Interviewer: The target is TusB, a sulfurtransferase complex subunit from Oceanospirillaceae, or possibly one domain of it. Its sequence is: MSKTLHTLNTSPSDSSTLAQCLATLSDDDVLLLIEDGVYLTLPAHRDKLPDTVKLHALAVDLEARGIQETGKIIAITDPEFVNLTLSCDRVVSWF

The binder is an antibody Fv, starting as: VH: QVQLVQSGAEVKKPGASVKVSCKAFGYTFTYYFIHWVRQAPGQGLEWVGWILPELGKTNYAQKFQGRVTMTRDTSISTAYMELSRLRSDDTAVYYCARHDLRRNGFDIWGQGTMVTVSS VL: DIQMTQSPSSVSASVGDRVTIACRASESIQRALNWYQQRPGKAPQLLIYAINRLHSGVPSRFSGSGSGTDFTLTINSLQPEDFATYYCQQLLIRSSTFGGGTKLEIK

Folding the sequences together gives this model.
Amino acid sequence: MSKTLHTLNTSPSDSSTLAQCLATLSDDDVLLLIEDGVYLTLPAHRDKLPDTVKLHALAVDLEARGIQETGKIIAITDPEFVNLTLSCDRVVSWF
Amino acid sequence: QVQLVQSGAEVKKPGASVKVSCKAFGYTFTYYFIHWVRQAPGQGLEWVGWILPELGKTNYAQKFQGRVTMTRDTSISTAYMELSRLRSDDTAVYYCARHDLRRNGFDIWGQGTMVTVSS
Amino acid sequence: DIQMTQSPSSVSASVGDRVTIACRASESIQRALNWYQQRPGKAPQLLIYAINRLHSGVPSRFSGSGSGTDFTLTINSLQPEDFATYYCQQLLIRSSTFGGGTKLEIK
């Protein structure tokens, strides 16, 4: 079964890019929020993300923006990001 | 400044081995894959493989399986590619490149190392 | 392996012209398509990533388009520094493949 890592770096205000990314996700895929995409972890944006997606956010980007995420979003380090790519068959970047 | 600096040109005979180095400056070496790409004179780009410096894990193009070994020394931020049992069609410029996962592209390239295999 | 086919293999054009270069993947690569520029005697340089995103410092006369298997690089209003060889690349984590290249020559 093919597994894709999706990275998303656009802010929640770019609803078109987010919608395209979510429409492309399959059940085994992983979504990683990076740069301004980490704002999707804020409570105001939780309804934009399906509950069934394993959701990761890059820790350095959360820290740079002063975001302390909790719950079902997993903060990962840069080395963990690299390791996550090894567990996937491909990477697709959404800007 | 972020850069990759490669070792100098090599001239080898068929059957020998060559080891090219690629030293990283100005960024955290273990956060990025290093890819190796070669280009024979007048030809296009050919992907050789990658190494993940954090773990030393590698993946090679099938054409090079059994002849290429990629290693690294994280204490000096340096990646290596060794190609054995050289033949004349291995004559090429060998590049190392940093894989930026955030953009999913090779954003920094070494200057290239010419390897000439004389027949 | 995913094969990348570029066309044409060479183009002759004049300063100010508009040029398009095509790239086709043998199977869907979704958005994992990059373009590189290589000037003679130099290493390749990243030009476009994720189909249509300009790398830092790349002039706006460059653009990319396409989806899935069919992709295009467009250069509007060619400049003297644009005469180079252009490569497309699929970059899925487990392996990568480059197109055969398109040499853009001054007419």

Where does it sit?

Designer: It covers the target's helix from Asp78 to Leu86, the strand from Arg90 to Trp94, the terminal Phe95, and a loop holding Ile34 and Glu35. Numbering is sequential along each chain, not by an antibody scheme. All structures and binding effects here are computed predictions, not measurements.

Interviewer: What does VH E54W do?

Designer: It leaves predicted stability about the same. The glutamate in CDR-H2 only grazes target Pro79, while tryptophan rests against it, and VL Ile93 gains a backbone hydrogen bond with target Asp89. These additions bring no clear benefit, so the starting design remains the running best.

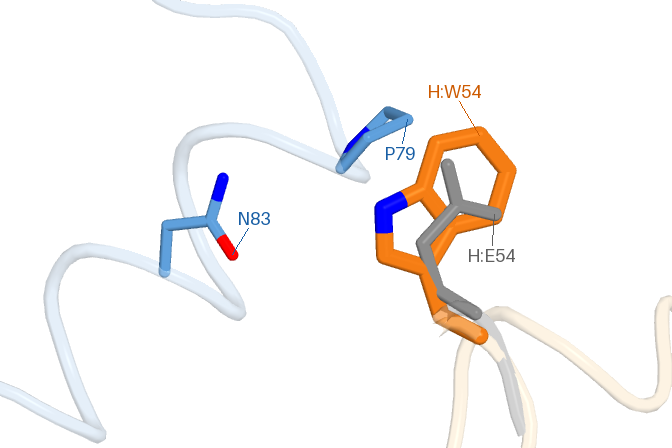
VH E54W near target Pro79 and Asn83, with the old side chain gray, the new one orange and target residues blue. Here and below, any dashes link polar atoms that lie close in one sampled model; the text follows the consensus of the predictions, so the two can differ.

Interviewer: And VL Y49D, R53S and L92P together?

Designer: Again, little change is predicted, and none is kept. VL Asp49 and Ser53 still meet target Phe95. Proline largely gives up leucine's packing against target Arg90, and VH Arg103 loses its salt bridge to target Glu35. The contacts don't explain why this costs so little.

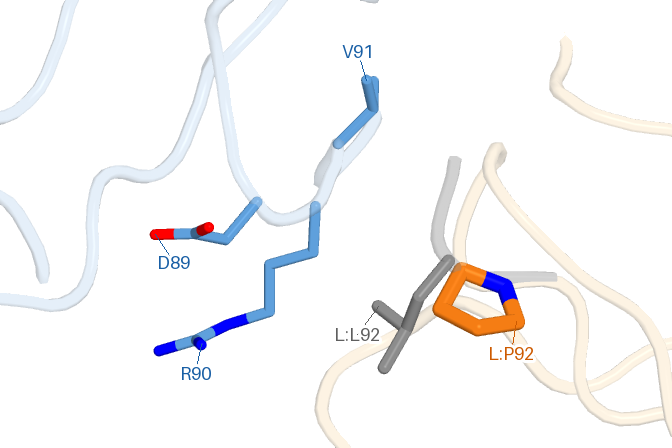
VL L92P beside target Asp89, Arg90 and Val91.

Interviewer: What about VH R102N with VL Q30I and R53I?

Designer: That variant is predicted to destabilize the complex greatly. In the running best, VH Arg102 lies against target Ile34 and pairs with Asp61 and Asp78, while VL Gln30 and Arg53 touch target Val92 and Phe95, respectively. Asparagine cannot form salt bridges, but the new pose is unreliable and no single mutation can be blamed.

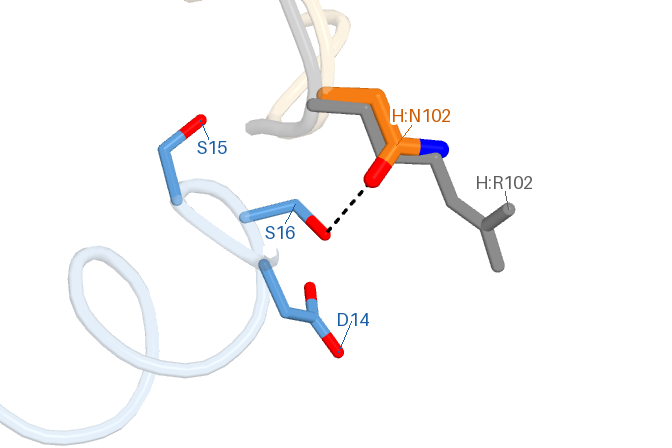
VH R102N near target Asp14, Ser15 and Ser16, with the old binder laid onto the new pose.

Interviewer: How do VH L101Q and R102G fare with VL R31L?

Designer: Strong destabilization is predicted. VH Leu101 normally sits on target Phe81, Val82 and Thr85, a largely nonpolar patch that may suit glutamine poorly. VL Arg31 lies across target Val92 and Trp94 and hydrogen-bonds to the Ser93 backbone, which a leucine side chain cannot do. With VH Arg102 also replaced and the pose uncertain, the causes stay entangled.

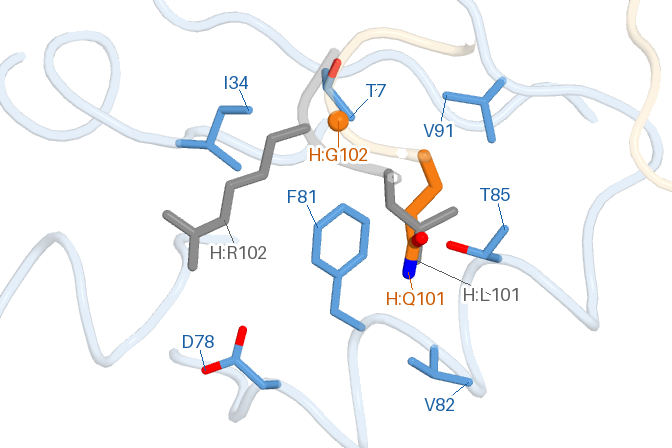
VH R102G and L101Q with target Ile34, Asp78, Phe81, Val82 and Thr85.

Interviewer: And VH R102M with VL Y49F and L92R?

Designer: This is also expected to destabilize the complex severely. Methionine removes the charge facing the target's aspartates, phenylalanine drops a hydroxyl near target Phe95, and arginine replaces a leucine touching target Arg90. Repulsion there is plausible, but no dependable structure supports it.

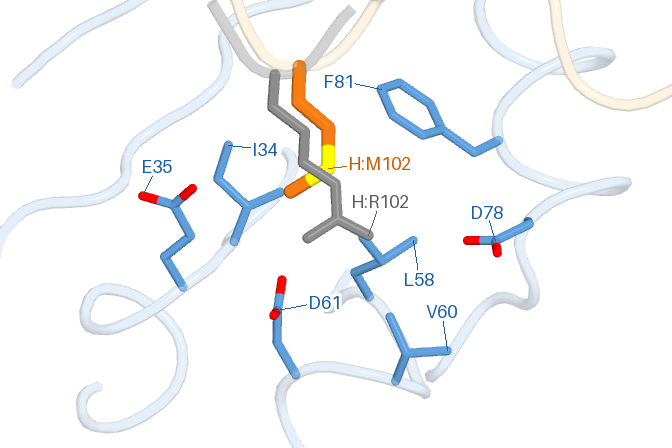
VH R102M among target Ile34, Glu35, Asp61 and Asp78.

Interviewer: What does VL Y49N do alone?

Designer: Predicted stability hardly moves, so tyrosine stays. Its ring leans on target Phe95, which asparagine scarcely reaches. That suggests this framework contact contributes little.

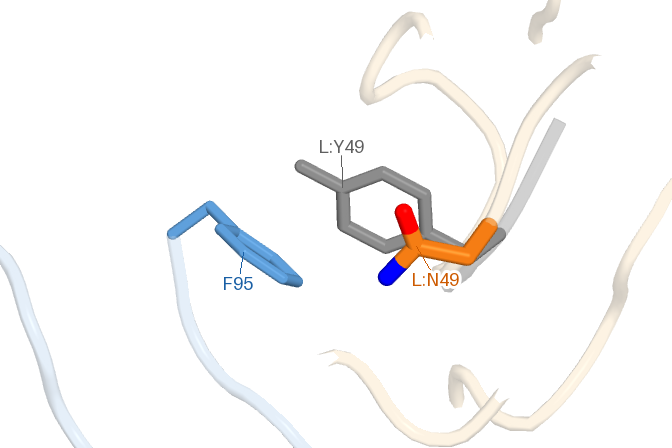
VL Y49N beside target Phe95.

Interviewer: How about VH Y31D and K57I with VL R53Q?

Designer: They are predicted to destabilize the complex. Beforehand, VH Tyr31 covers target Asp78 and Pro79, VH Lys57 meets target Leu86, and VL Arg53 meets target Phe95. The new aspartate might repel Asp78, though the variant cannot be placed reliably and that mutation isn't isolated.

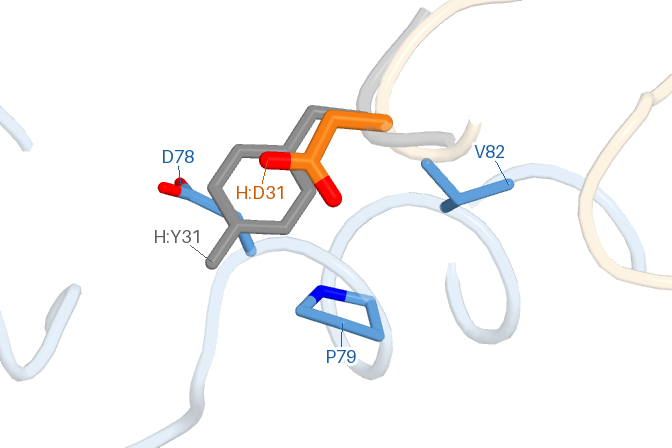
VH Y31D with target Asp78, Pro79 and Val82.

Interviewer: And VL R53I by itself?

Designer: It is predicted to be roughly neutral and isn't kept. Isoleucine contacts target Phe95 as arginine does, so this contact apparently needs no positive charge.

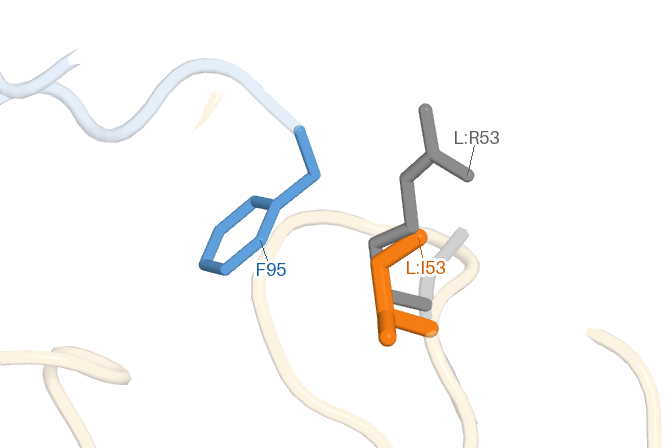
VL R53I beside target Phe95.

Interviewer: What happens with VH K57I and R103N plus VL Q30Y?

Designer: The prediction is a heavily destabilized complex. Asparagine cannot keep VH Arg103's salt bridge to target Glu35 and offers less surface to Phe95. That could matter, but the side chains facing target Leu86 and Val92 change too, and the new contacts are unresolved.

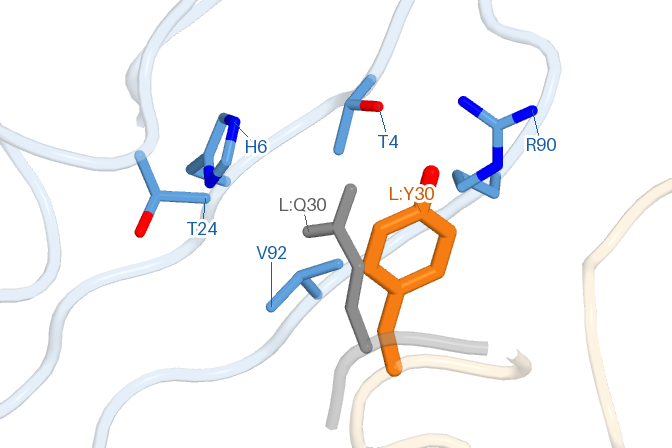
VL Q30Y near target Thr24, Arg90 and Val92.

Interviewer: And VH W50I?

Designer: This mutation alone is predicted to destabilize the complex. The tryptophan in CDR-H2 rests on target Leu86. No trustworthy pose emerges for isoleucine, but it is probably too small to replace that broad ring.

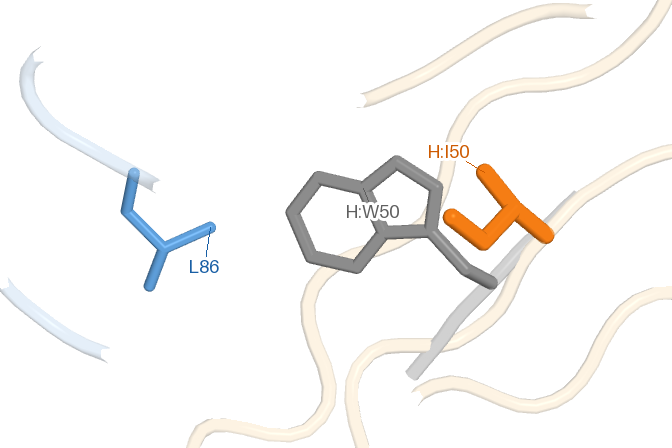
VH W50I beside target Leu86.

Interviewer: What about VL Q30I, L92F and R94K?

Designer: Together they are predicted to stabilize the complex greatly, and this variant becomes the running best. VL Ile30 keeps the contact with target Val92 using a nonpolar side chain, and VL Phe92 lays a ring against target Arg90. VL Lys94 trades arginine's salt bridge to target Asp89, and its hydrogen bonds to the Leu86 and Cys88 backbone, for a backbone-to-backbone bond with Asp89.

Elsewhere, VH Arg102 gains a salt bridge to target Glu35, and VH Asn104 packs against target Val91 and bonds to its backbone. A better fit along the strand seems likely, though the credit belongs to the set.

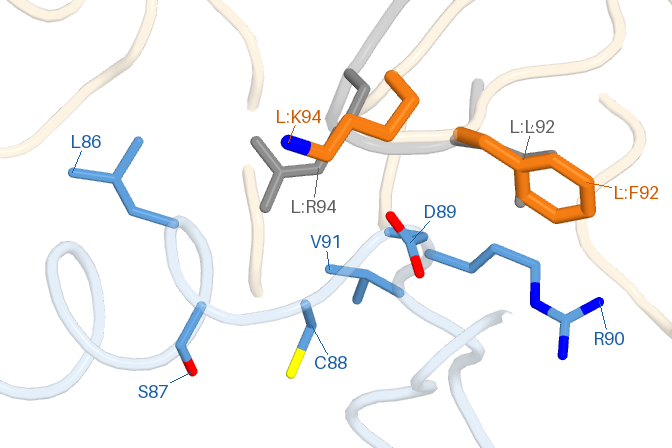
VL R94K and L92F along target Leu86 through Val91.

Interviewer: From there, what do VH N104L and VL R53Y and K94I do?

Designer: They are predicted to destabilize the complex sharply. Leucine lacks asparagine's polar group for bonding to target Val91, tyrosine brings a ring beside target Phe95, and isoleucine removes a positive charge near target Asp89. Lost polar interactions may contribute, but the modelled arrangement is too uncertain to tell.

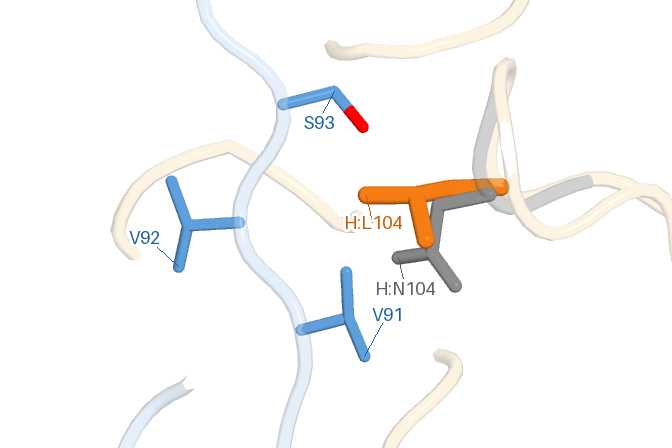
VH N104L with target Val91, Val92 and Ser93.

Interviewer: And VH L52W with VL F92D and I93M?

Designer: A large destabilization is predicted here too. VH Trp52 keeps target Val82 and Leu86 and adds Asn83, but VH Lys57 loses Leu86. VL Asp92 gives up the packing on target Arg90 despite its opposite charge. VL Met93 retains only target Thr85, losing Asp89, Arg90 and Val91, and the backbone bonds from VL 93 and 94 to Asp89 disappear. CDR-L3 appears to loosen its hold.

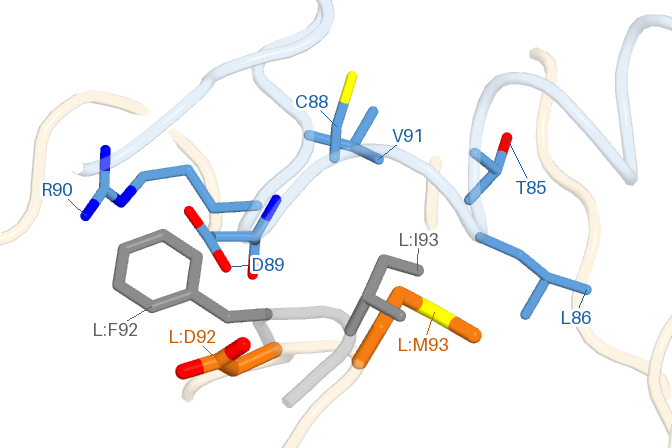
VL I93M and F92D with target Thr85, Asp89, Arg90 and Val91.

Interviewer: What does VL I93R do alone?

Designer: It is predicted to stabilize the complex and joins the running best. Locally that is surprising: isoleucine's packing and backbone bond to target Asp89 vanish, and arginine sits near the like-charged target Arg90. VH Asn104 also loses target Val91, and VL Lys94 its bond to Asp89.

However, VL Phe92 gains a backbone bond with target Val91 and packing against Val92, while VL Ile30 reaches target Trp94. The benefit probably comes from this resettling along the strand.

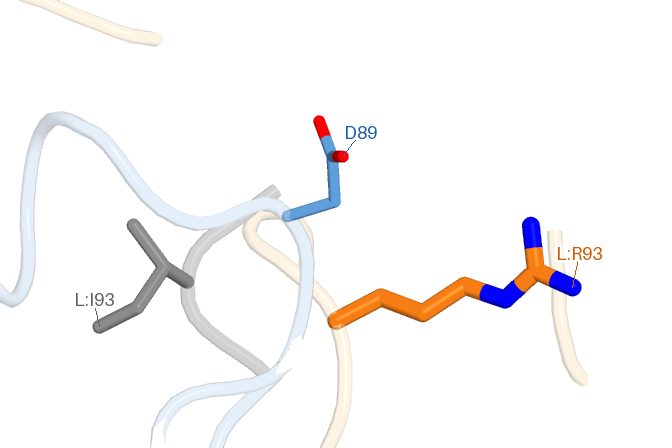
VL I93R near target Asp89, with the old binder laid onto the new pose.

Interviewer: How about VH Y31F and R102G with VL Y49L?

Designer: This variant is predicted to stabilize the complex further and becomes the running best. VH Phe31 still covers target Asp78 and Pro79, and VL Leu49 still meets target Phe95. VH Gly102 gives up target Ile34 and the salt bridges to Glu35 and Asp61, but its backbone bonds to target Asn9. Arginine is evidently dispensable in this setting, so the earlier losses may reflect the accompanying mutations or the different VL.

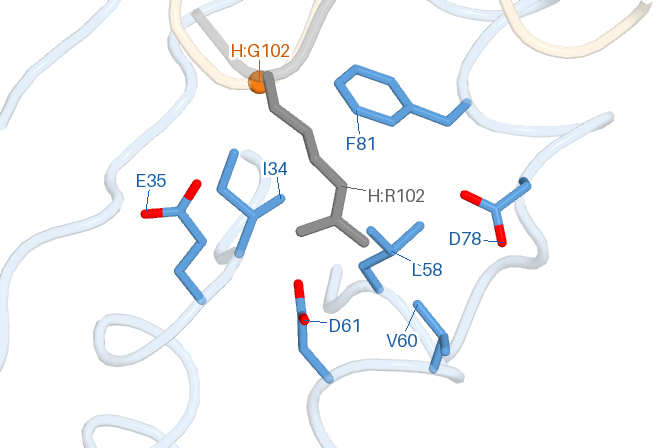
VH R102G among target Ile34, Glu35, Asp61 and Asp78.

Interviewer: And VL R31F, R93N and K94W?

Designer: They are expected to destabilize the complex greatly. VL Phe31 touches target Arg90 and Val92 but loses Trp94 and the Ser93 backbone bond. VL Trp94 loses lysine's bond to the target Leu86 backbone, while VL 93 stays marginal either way. VH Gly102 gains a bond to target Ser93, but VH Phe33, VH Trp50 and VL Ile30 lose target Thr85, Leu86 and Thr24, respectively. Swapping flexible hydrogen-bond donors for bulky rings plausibly disturbs the fit.

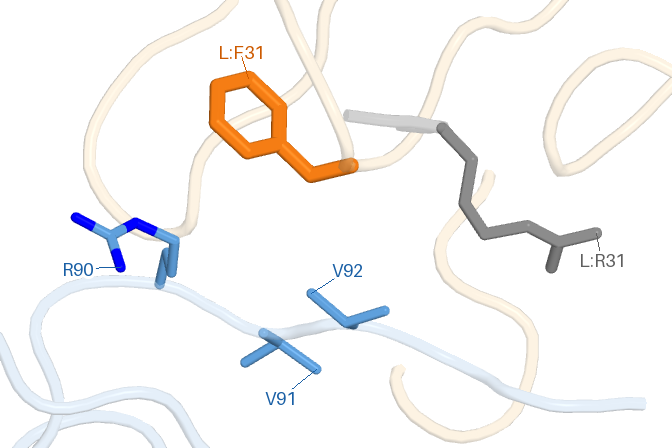
VL R31F near target Arg90, Val91 and Val92, with the old binder laid onto the new pose.

Interviewer: Which design comes out best overall?

Designer: The one carrying VH Y31F and R102G with VL Q30I, Y49L, L92F, I93R and R94K. Its complex is predicted to be far more stable than the starting one, with a confidently modelled interface. Its sequence is: VH: QVQLVQSGAEVKKPGASVKVSCKAFGYTFTFYFIHWVRQAPGQGLEWVGWILPELGKTNYAQKFQGRVTMTRDTSISTAYMELSRLRSDDTAVYYCARHDLGRNGFDIWGQGTMVTVSS VL: DIQMTQSPSSVSASVGDRVTIACRASESIIRALNWYQQRPGKAPQLLILAINRLHSGVPSRFSGSGSGTDFTLTINSLQPEDFATYYCQQLFRKSSTFGGGTKLEIK

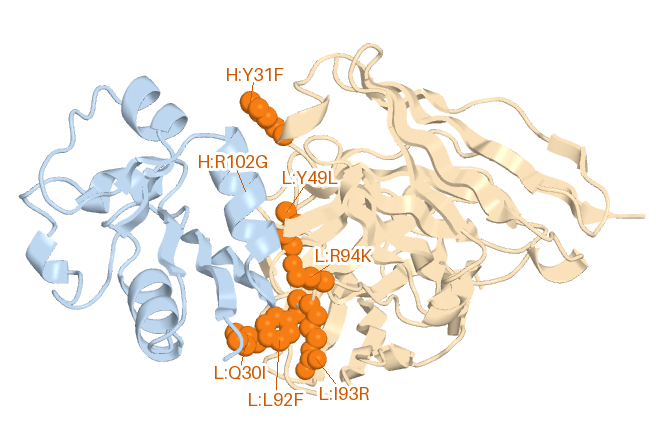
The whole final complex, with the target pale blue, the binder pale orange and side chains that differ from the start as orange spheres.

Interviewer: So what does this target want from a binder?

Designer: The predictions favor nonpolar cover for its helix, from VH Phe31, Phe33, Trp50, Leu52 and Leu101, with the most direct evidence for Trp50. Along its strand they favor hydrophobic VL Ile30 and aromatic VL Phe92, apparently helped indirectly by VL Arg93. The best design also has VL Arg31 and Lys94 bonding to the target backbone, and VH Arg103 pairing with target Glu35. VL 49 and 53, around target Phe95, tolerate varied side chains, and VH 102 can be glycine in a suitable setting.

The predictions disfavor shrinking VH Trp50. On the weaker evidence of combined mutations, they also disfavor removing those polar anchors or putting charges at VH 31 and VL 92.